# An antibody Fv against a GAD-related domain

A tyrosine on one of the target's strands anchors the site, with residues from both CDR-H1 and CDR-H2 of the starting antibody gathered around it. The target is a GAD-related domain-containing protein from Gammaproteobacteria. All structures and binding effects described here are computed estimates that await experimental confirmation.

Target sequence: MDEDFAFFLDNFGPAIERNLVPELSIARYKNKLPEQLLDYWSAYGWCGYAGGLLWTVNPHDYDHVLDQWLAATSIHKQDSYHVIARSAFGILYIWGENSGYCLTLNSYISR

Starting Fv: VH: QVQLQESGPGLVKPSETLSLTCSISGVSIGDGQWSWIRQSPGKGLEWIGYIFIFFLTNYNPSLKSRLTISVDTSKNQFSLKITSVTAADTAVYYCASDGPLFIFGFAYWGQGTPVTVSS VL: EIVLTQSPATLSVSPGGRASLSCRASQSIKDALSWYQQKPGQAPRLVIYGADDRSTDISPRFSGSRSGTDFNLTISRMQSGDFAVYFCQQSFRRPRTFGQGTKLEIK

In silico complex, binder last:
């Protein structure tokens, strides 16, 4: 068990409500998302952490929302972006492939 | 209003570990992305790395082998450890955040804490 | 890694004057460039992000622009509080990098 993953479980608790991640989804995001995140998908699926306060998600399910938000901003596709997590309060967490730059989006405000 | 405050020892001996903490107020640490940046006369401003949500870290490759950034959600804090320090690690250390409204810039900064590496 | 080269190293401007600071990227970074103001003993302050968008509470006297890999920060009608060191910073590709700074001083 790697040290980062052990620290994660100690701080956020066990995975809940796990959904299996198909191998095709792992392959789709290889070299686009952090390898560490893909390892957690393989081990625990798309699931809730911290008692359901934070959820890993299928990024494809959020492509439409993300595309609408990006079109409405001045940042226009400066990177390839993917939603990788959501909070229980409607915050979306977004990963940039090249920058490793993480963005947040409040989905209630953006619509 | 988001506020960030660095804390930790200002003096560290060579070969030992530099350890700093950033305390966050005005927002939950789970709702943001958190960076360490340092400033020295020799290298100017240097982005060290950041942590996003859990353990999704992104480190400056020049420091990666000596570097750990971690989160303590119960205290709403994140921390920096740099092992095996040398005089080149002497700098003012800042914690910083992009914030949701400033996608490509560090909108929030701590006041900075000077760290000297000296025998 | 992406190198940002700022020029000039020092720029002297009279109060009320106009300053133009340059930042050149070693490769395309699209619009992913920010400008920071830093006064002695203080943390940097975000002035411009996304090449030309002003940060919260920044005077319209500050404007940013881009031409290819060349970026400029322009400050009109210089006031005493504008004399500082200015840094550019890119967030297009890791590691995130800063320029070496331009010192803007009173003439």
């Amino acid at each position: 068990m790697d040290e980062d993953f052990a620290f994660f479980l100690d701080n956020f608790g066990p995975a809940i409500e796990r959904n299996l991640v198909p191998e095709l989804s792992i392959a789709r995001y290889k070299n686009k998302l952090p390898e560490q995140l893909l390892d957690y998908w393989s081990a625990y699926g798309w699931c809730g952490y911290a008692g359901g306060l934070l959820w890993t998600v299928n990024p494809h399910d959020y492509d439409h929302v993300l595309d609408q938000w990006l079109a409405a901003t001045s940042i226009h596709k400066q990177d390839s972006y993917h939603v990788i997590a959501r909070s229980a309060f409607g915050i979306l967490y977004i990963w940039g492939e090249n920058s490793g730059y993480c963005l947040t989006l409040n989905s209630y405000i953006s619509r | 209003q988001v506020q960030l405050q660095e804390s930790g020892p200002g003096l560290v001996k060579p070969s030992e570990t530099l350890s700093l903490t950033c305390s966050i107020s005005g927002v939950s640490i789970g709702d943001g992305q958190w960076s360490w940046i340092r400033q020295s006369p020799g290298k100017g401003l240097e982005w060290i790395g950041y942590i996003f949500i859990f353990f999704l870290t992104n480190y400056n490759p020049s420091l990666k082998s000596r570097l750990t950034i971690s989160v303590d959600t119960s205290k709403n804090q994140f921390s920096l450890k740099i092992t095996s320090v040398t005089a080149a690690d002497t700098a003012v250390y800042y914690c910083a955040s992009d914030g949701p409204l400033f996608i490509f810039g560090f909108a929030y900064w701590g006041q900075g804490t000077p760290v000297t590496v000296s025998s | 890694e992406i190198v940002l080269t700022q020029s000039p190293a020092t720029l002297s401007v009279s109060p009320g004057g106009r300053a133009s600071l340059s930042c050149r990227a070693s490769q395309s970074i699209k619009d992913a460039l920010s400008w920071y103001q830093q006064k002695p003993g203080q943390a940097p302050r975000l002035v411009i992000y996304g090449a030309d968008d002003r940060s919260t509470d920044i005077s319209p006297r500050f404007s940013g622009s881009r031409s290819g890999t060349d970026f400029n920060l322009t400050i009109s009608r210089m006031q005493s509080g504008d004399f500082a060191v200015y840094f550019c910073q890119q967030s297009f590709r890791r590691p995130r990098t800063f320029g070496q700074g331009t010192k803007l001083e009173i003439k």

Numbering is sequential along each chain. H: and L: mark heavy- and light-chain residues, and unprefixed residues belong to the target. Each variant is built on, and compared with, the incumbent, the best design up to that point.

## The strand face around Y93

The first variant combines H:F52->W, where the phenylalanine rests on I84 and Y93, with H:F102->L, at a CDR-H3 position without steady contact. It scores level with the starting design, which stays. The tryptophan also reaches W95 and C102, and the leucine meets T73, I75 and L103. Lost hydrogen bonds to Y93 and Q78 may offset these gains.

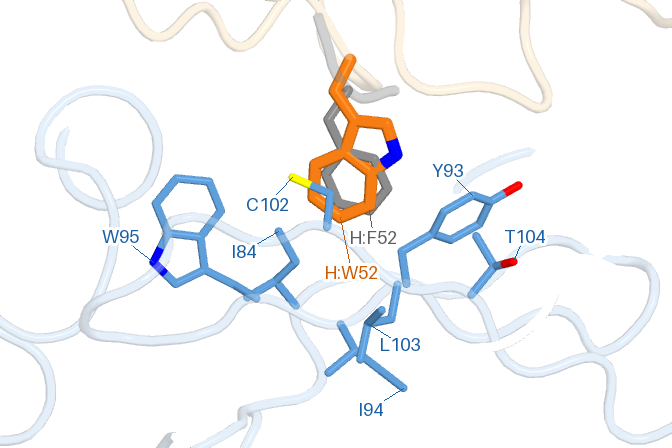
H:F52->W near I84, Y93, W95 and C102, with the old side chain gray, the new one orange and target residues blue. Dashes in these pictures mark polar contacts in a single prediction; only those that persist from model to model count as bonds in the text.

H:D31->L replaces an aspartate that grazes Y93 and T104, while H:I53->V shortens a side chain lying against L54 and Y93. This variant is a better predicted binder and becomes the incumbent. The valine keeps both partners. H:L31 settles against L54 and F89, and its backbone takes over the hydrogen bond to Y93 from H:G30. Leucine probably suits this nonpolar patch better than a carboxylate, though the replacements are not tested separately.

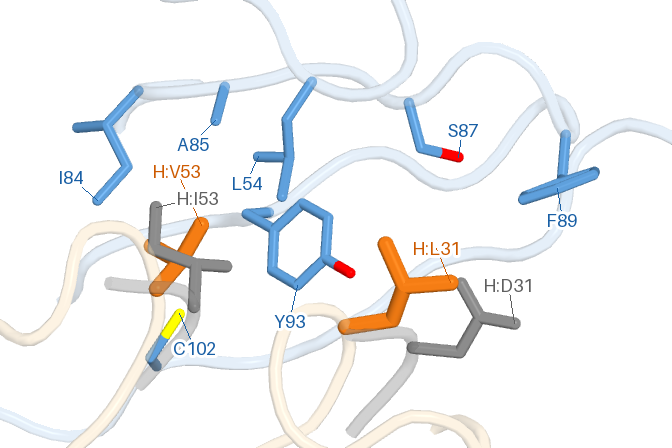
H:I53->V and H:D31->L near L54, F89 and Y93.

H:L31->I alters that new leucine, and H:D98->F removes a CDR-H3 aspartate hydrogen-bonded to Y101. The predicted effect is negative. The isoleucine touches I91 instead of L54 and F89, the phenylalanine only brushes C102, and H:Q33 and H:Y50 lose hydrogen bonds to the target backbone. Weakened polar anchoring is a plausible cause.

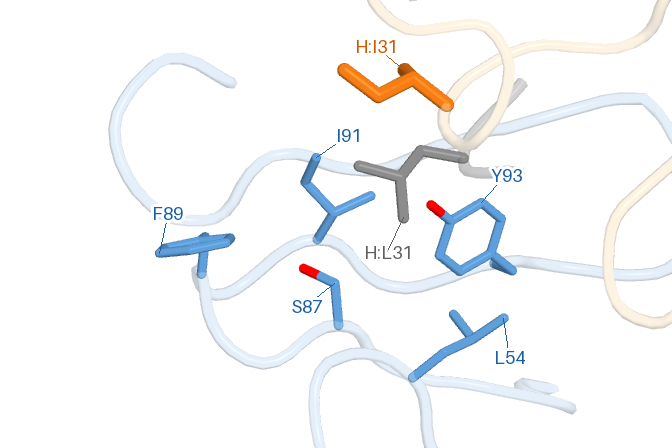
H:L31->I near L54, F89, I91 and Y93.

## CDR-H2 and its neighbors

H:F52->L and H:L56->A shrink side chains that cover, respectively, W95 and C102, and Q36, L37 and Y40. They come with H:D98->N and L:R96->N, both at residues touching Y101. The variant scores far below the incumbent. It has no reliable modelled pose, so contacts cannot explain the drop.

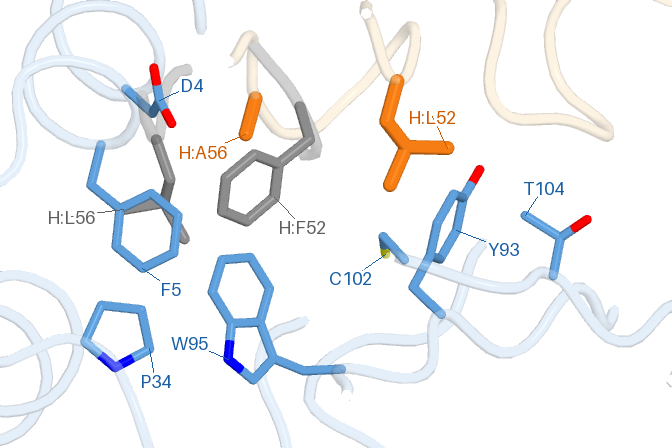
H:F52->L and H:L56->A near P34, W95 and C102.

Another variant carries H:G30->M, at a glycine skimming F12, L54 and Y93, and H:V53->W, against L54 and Y93. It adds H:F104->W, facing I75, Q78, Y101 and L103, and L:K30->H, at a lysine touching Q78 and bonded to the K77 backbone. By the model, it is less likely to bind. Its placement is uncertain, and crowding by the tryptophans is only a conjecture.

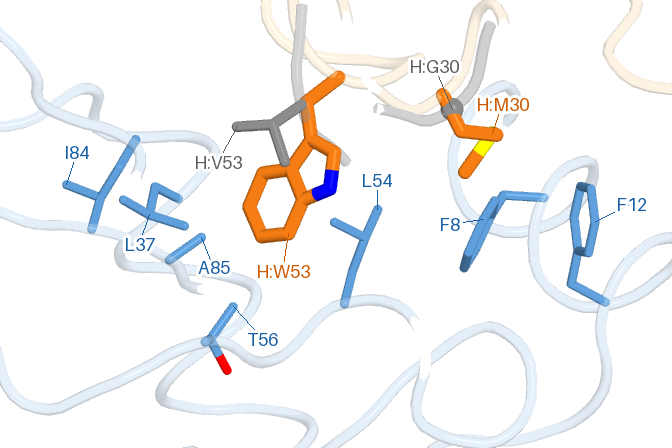
H:V53->W and H:G30->M near F12, L54 and I84.

H:Q33->V and H:Y50->K replace side chains that hydrogen-bond to the backbone of C102 and, for H:Y50, G100. Alongside them, H:F54->S changes a ring nestled among F8, Y40, Y49, L54, T56 and A85, and H:L56->Q a leucine on Q36, L37 and Y40. The result is a much poorer predicted binder. No dependable pose emerges, but removing hydrogen-bonding groups while putting polar ones into hydrophobic sites is likely costly.

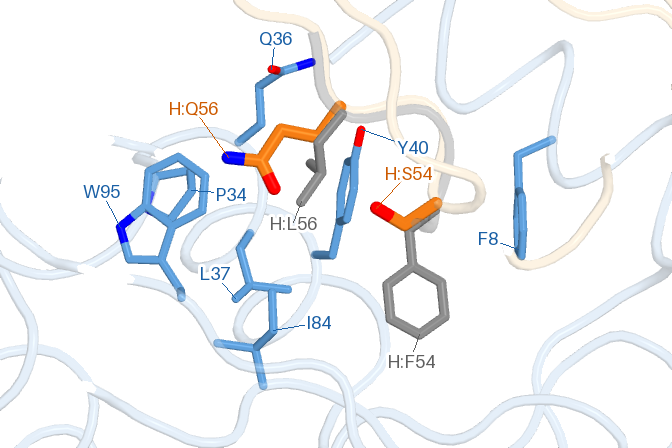
H:F54->S and H:L56->Q, laid onto the incumbent's pose, near F8, L37 and Y40.

H:Y50->L again changes the partner of G100 and C102, now with H:F55->V (on F7, F8 and F12), H:L101->Q (on L105) and L:R93->Y (skirting N98 and S99). The set is predicted to destabilize the complex. The valine keeps F8 and the glutamine keeps L105, each gaining a hydrogen bond, while L:Y93 stays peripheral. Leucine cannot make the hydrogen bonds of H:Y50, which may account for the decline.

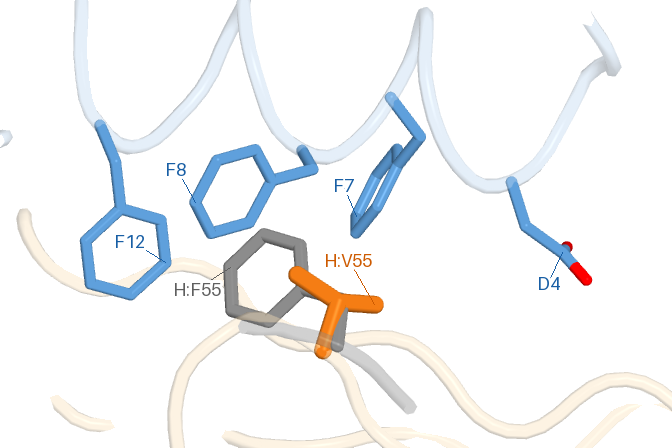
H:F55->V near F7, F8 and F12.

## The CDR3 loops and adjoining contacts

H:G105->F and L:R93->S affect residues with only glancing contact, the former with Y101 and the latter with N98 and S99. The predicted effect is neutral, and the incumbent remains. Neither new side chain engages the target firmly, which probably explains the tolerance.

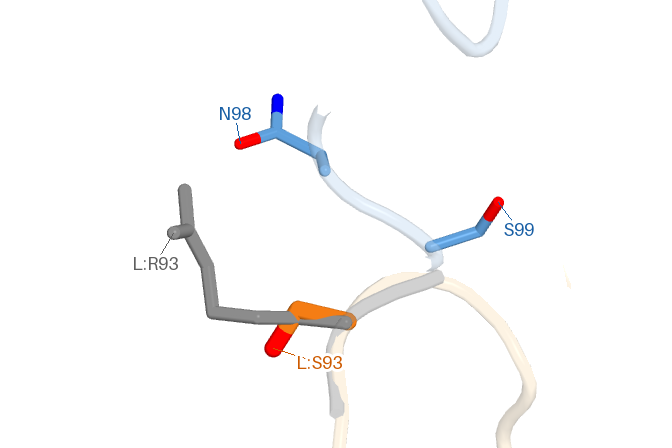
L:R93->S near N98 and S99.

H:F102->W enlarges a ring resting on W69, and L:R93->F puts an aromatic beside N98 and S99. This pair scores below the incumbent. The tryptophan adds L70 and I75 to its partners, and L:F93 merely grazes N98. The contacts offer no clear reason for the loss.

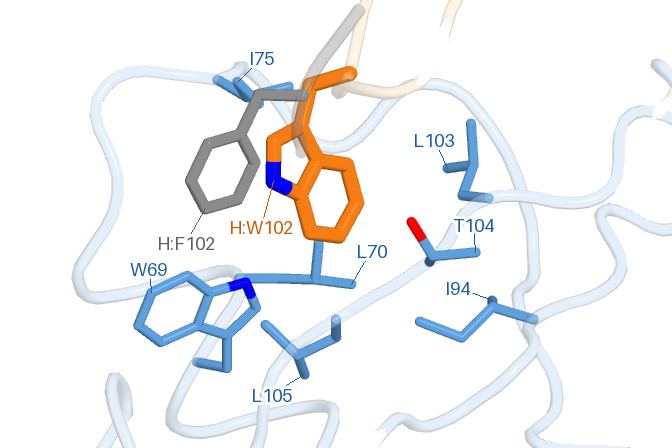
H:F102->W near W69, L70 and I75.

H:F54->L changes the ring in the pocket lined by F8, Y40 and Y49, and L:F92->M replaces one lying on Q78. The variant is about as likely to bind, by the model, and is not kept. The leucine gives up L54 and A85 but still occupies the pocket. L:M92 leaves Q78 yet preserves a backbone-to-backbone hydrogen bond with S99. An aliphatic side chain appears sufficient at both sites.

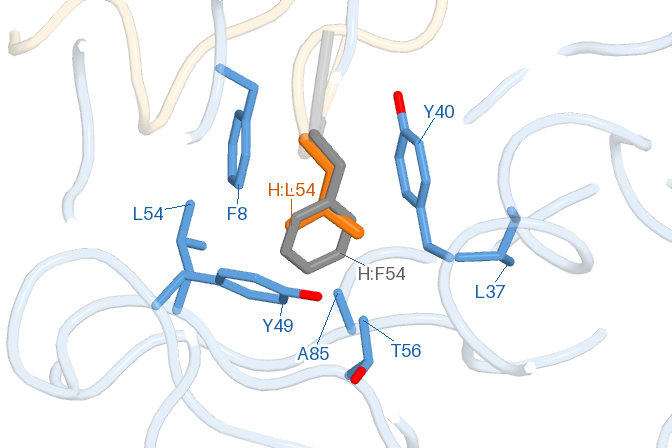
H:F54->L near F8, Y40, Y49 and T56.

H:Q33->L removes the amide bonded to the C102 backbone, and H:F102->T the ring on W69. They accompany L:A32->H, at the edge of Q78, and L:R96->L, against Y101. The predicted effect is strongly negative. Without a trustworthy pose, the loss of the H:Q33 hydrogen bond is just one candidate explanation.

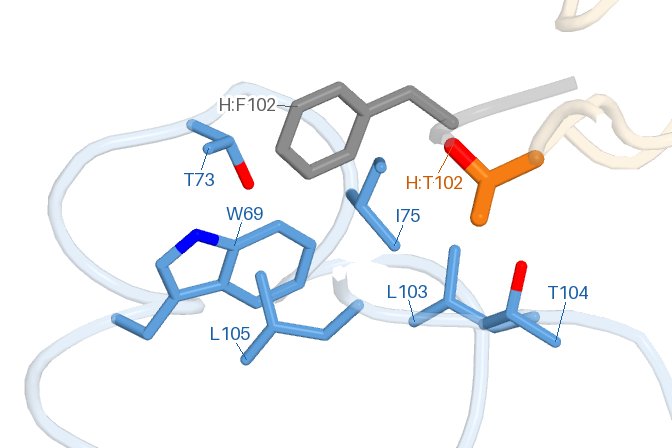
H:F102->T near W69, I75 and L105.

## The rim near F12 and Q78

H:G30->M returns, at the glycine near F12, L54 and Y93. Its companions are H:P100->N, at a proline without steady contact, L:A32->M, just reaching Q78, and L:R93->N, close to N98 and S99. The variant scores far above the incumbent and replaces it.

H:M30 lies against F12 and hydrogen-bonds through its backbone to Y93, while L:M32 covers Q78 and Y101. Both asparagines stay marginal. H:L31 now contacts I91 and bonds to T104 instead of Y93, and H:Q33 gains a bond to the G100 backbone. The flexible methionines plausibly fill space left by glycine and alanine, but no single replacement can be credited, and H:M30 also appears in an earlier, lower-scoring variant.

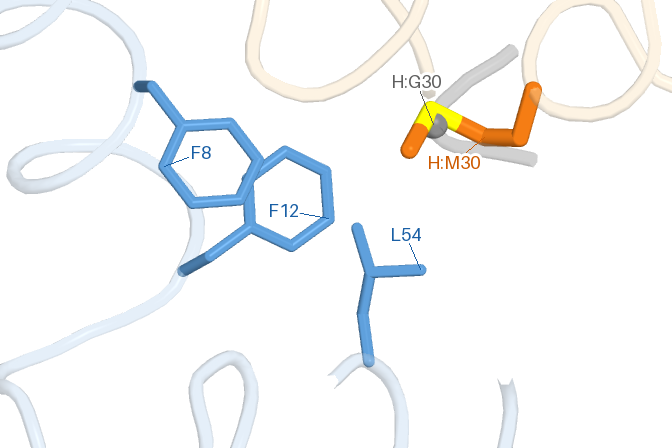
H:G30->M near F8, F12 and L54.

## The surface around W95 and Q36

H:F52->L (on W95 and C102) and H:L56->F (on Q36 and Y40) are combined with H:T57->V (grazing D4 and Q36) and H:G105->S (backbone bonded to Y101). They are predicted to destabilize the complex severely. H:F56 spreads onto P34, L37, I84 and W95, but H:L52 loses W95, and the hydrogen bonds from H:M30, H:L31 and position H:105 disappear. The broader packing seems to come at the expense of the fit elsewhere.

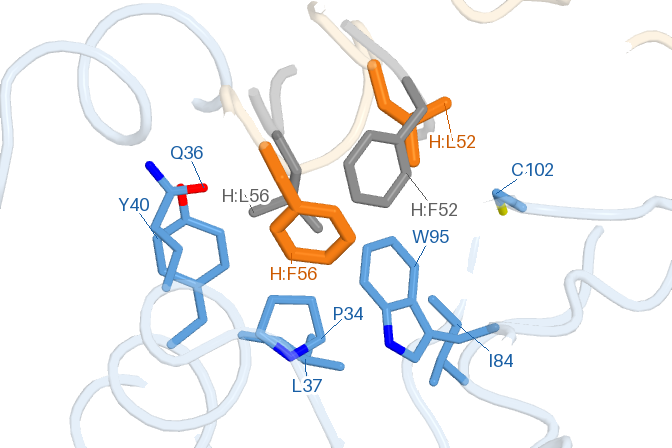
H:L56->F and H:F52->L near P34, L37, W95 and C102.

H:F55->V (on F7, F8 and F12) and H:T57->N (near D4 and Q36) come with L:F92->G and L:R94->G. L:F92 bonds to S99 through its backbone, while L:R94 lies on W95 and G100 and bonds to the E97 backbone. The variant is far less likely to bind, by the model. The valine retains F8 and the asparagine stays marginal. The glycines lose those light-chain contacts, gaining only a backbone bond to N98, and may loosen CDR-L3.

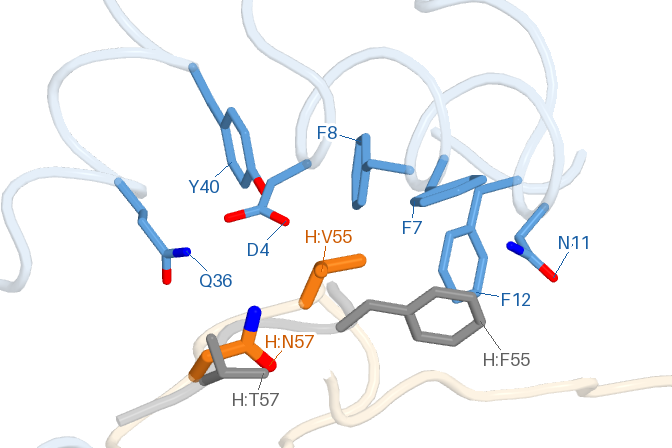
H:F55->V and H:T57->N near D4, F8 and Q36.

H:Y50->E replaces the tyrosine bonded to the G100 backbone, and H:V53->M the valine on L54 and Y93. H:T57->K and H:G99->M alter residues that skim D4 and Q36, and Y101, respectively. This is a far poorer predicted binder. The lysine forms salt bridges with D2 and D4 and both methionines find packing partners, but the glutamate loses steady contact. Salt bridges at the edge may be worth less than the tyrosine's anchoring.

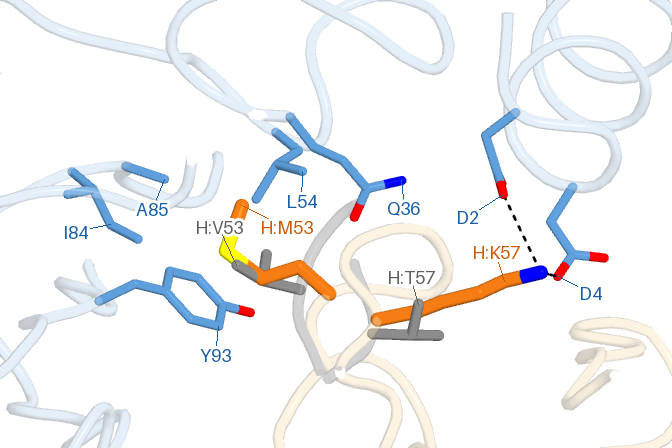
H:V53->M and H:T57->K near D2, D4, I84 and Y93.

H:F52->I (on W95 and C102) joins H:Y59->N (grazing D4), H:L101->G (on W69 and L105) and L:D31->S (packed against and hydrogen-bonded to Q78). The variant scores well below the incumbent. The isoleucine keeps its partners, but the asparagine makes no steady contact, the glycine abandons W69 and L105, and the serine retains only a backbone bond to Q78. Several losses probably add up.

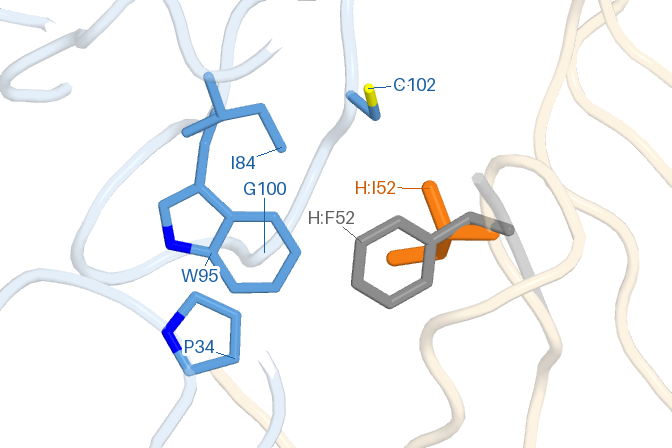
H:F52->I near W95 and C102.

## The I91 and F8 patches

H:L31->Y replaces the leucine that touches I91 and bonds through its backbone to T104, while L:K30->T shortens a side chain on Q78. The predicted effect is sharply negative. The tyrosine only skims F89, Y93 and T104, suggesting that the ring fits poorly here. The threonine still touches Q78, but neighboring L:D31 loses its side-chain hold on that residue, so either replacement could contribute.

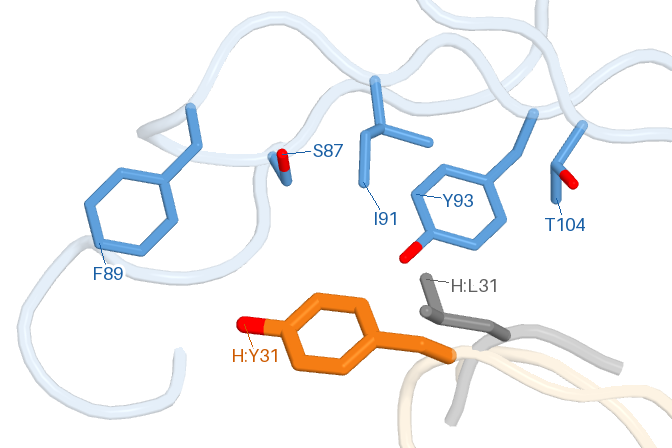
H:L31->Y near F89, I91, Y93 and T104.

H:F54->L (on F8, Y49, L54, T56 and A85) is paired with H:F55->G (on F7, F8 and F12). The variant scores about the same as the incumbent, which is retained. The leucine holds F8, Y49 and L54, while the glycine makes only faint contact with F12 and Y40. The H:F55 ring thus appears dispensable, perhaps helped by a new backbone hydrogen bond from H:V71 to N11.

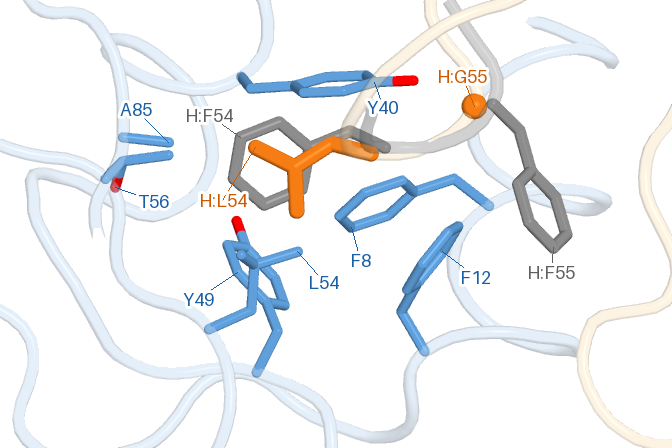
H:F54->L and H:F55->G near F8, F12, Y49 and L54.

## What the target favors

The best design carries H:D31->L and H:I53->V, followed by H:G30->M, H:P100->N, L:A32->M and L:R93->N. It is a far better predicted binder than the starting Fv, and its interface is modelled with confidence.

Final Fv: VH: QVQLQESGPGLVKPSETLSLTCSISGVSIMLGQWSWIRQSPGKGLEWIGYIFVFFLTNYNPSLKSRLTISVDTSKNQFSLKITSVTAADTAVYYCASDGNLFIFGFAYWGQGTPVTVSS VL: EIVLTQSPATLSVSPGGRASLSCRASQSIKDMLSWYQQKPGQAPRLVIYGADDRSTDISPRFSGSRSGTDFNLTISRMQSGDFAVYFCQQSFNRPRTFGQGTKLEIK

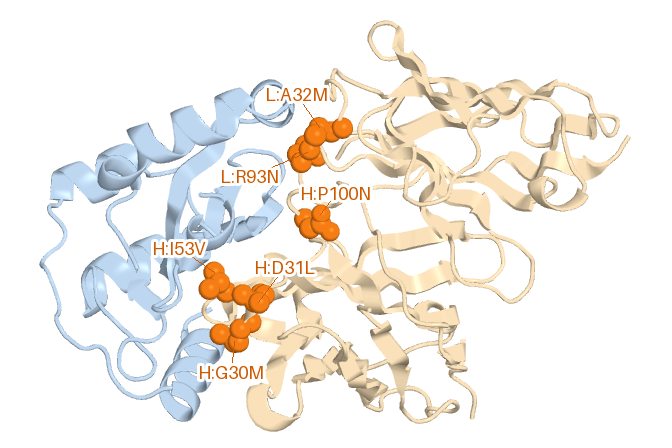
The whole final complex, with the target pale blue, the binder pale orange and side chains that differ from the start as orange spheres.

The predictions favor nonpolar side chains over the target's hydrophobic face: methionine at H:30 against F12, leucine at H:31 by I91, a compact residue at H:53, an aromatic at H:52, and phenylalanine or leucine at H:54. H:L56 covers Q36 and Y40, and H:L101 and H:F104 extend the packing toward W69 and I75.

The segment from E97 to C102 appears to need hydrogen-bond partners for its backbone, supplied by H:Q33, H:Y50, L:R94 and L:R96. Every variant altering one of these is a poorer predicted binder, although each also carries other replacements. Beside this segment, L:D31 holds Q78, and a methionine at L:32 spans Q78 and Y101.

H:55 and L:93 look more forgiving. The predictions argue against tyrosine at H:31, against stripping side chains from H:101 or L:94, and against trading the central hydrogen bonds for extra bulk or peripheral salt bridges.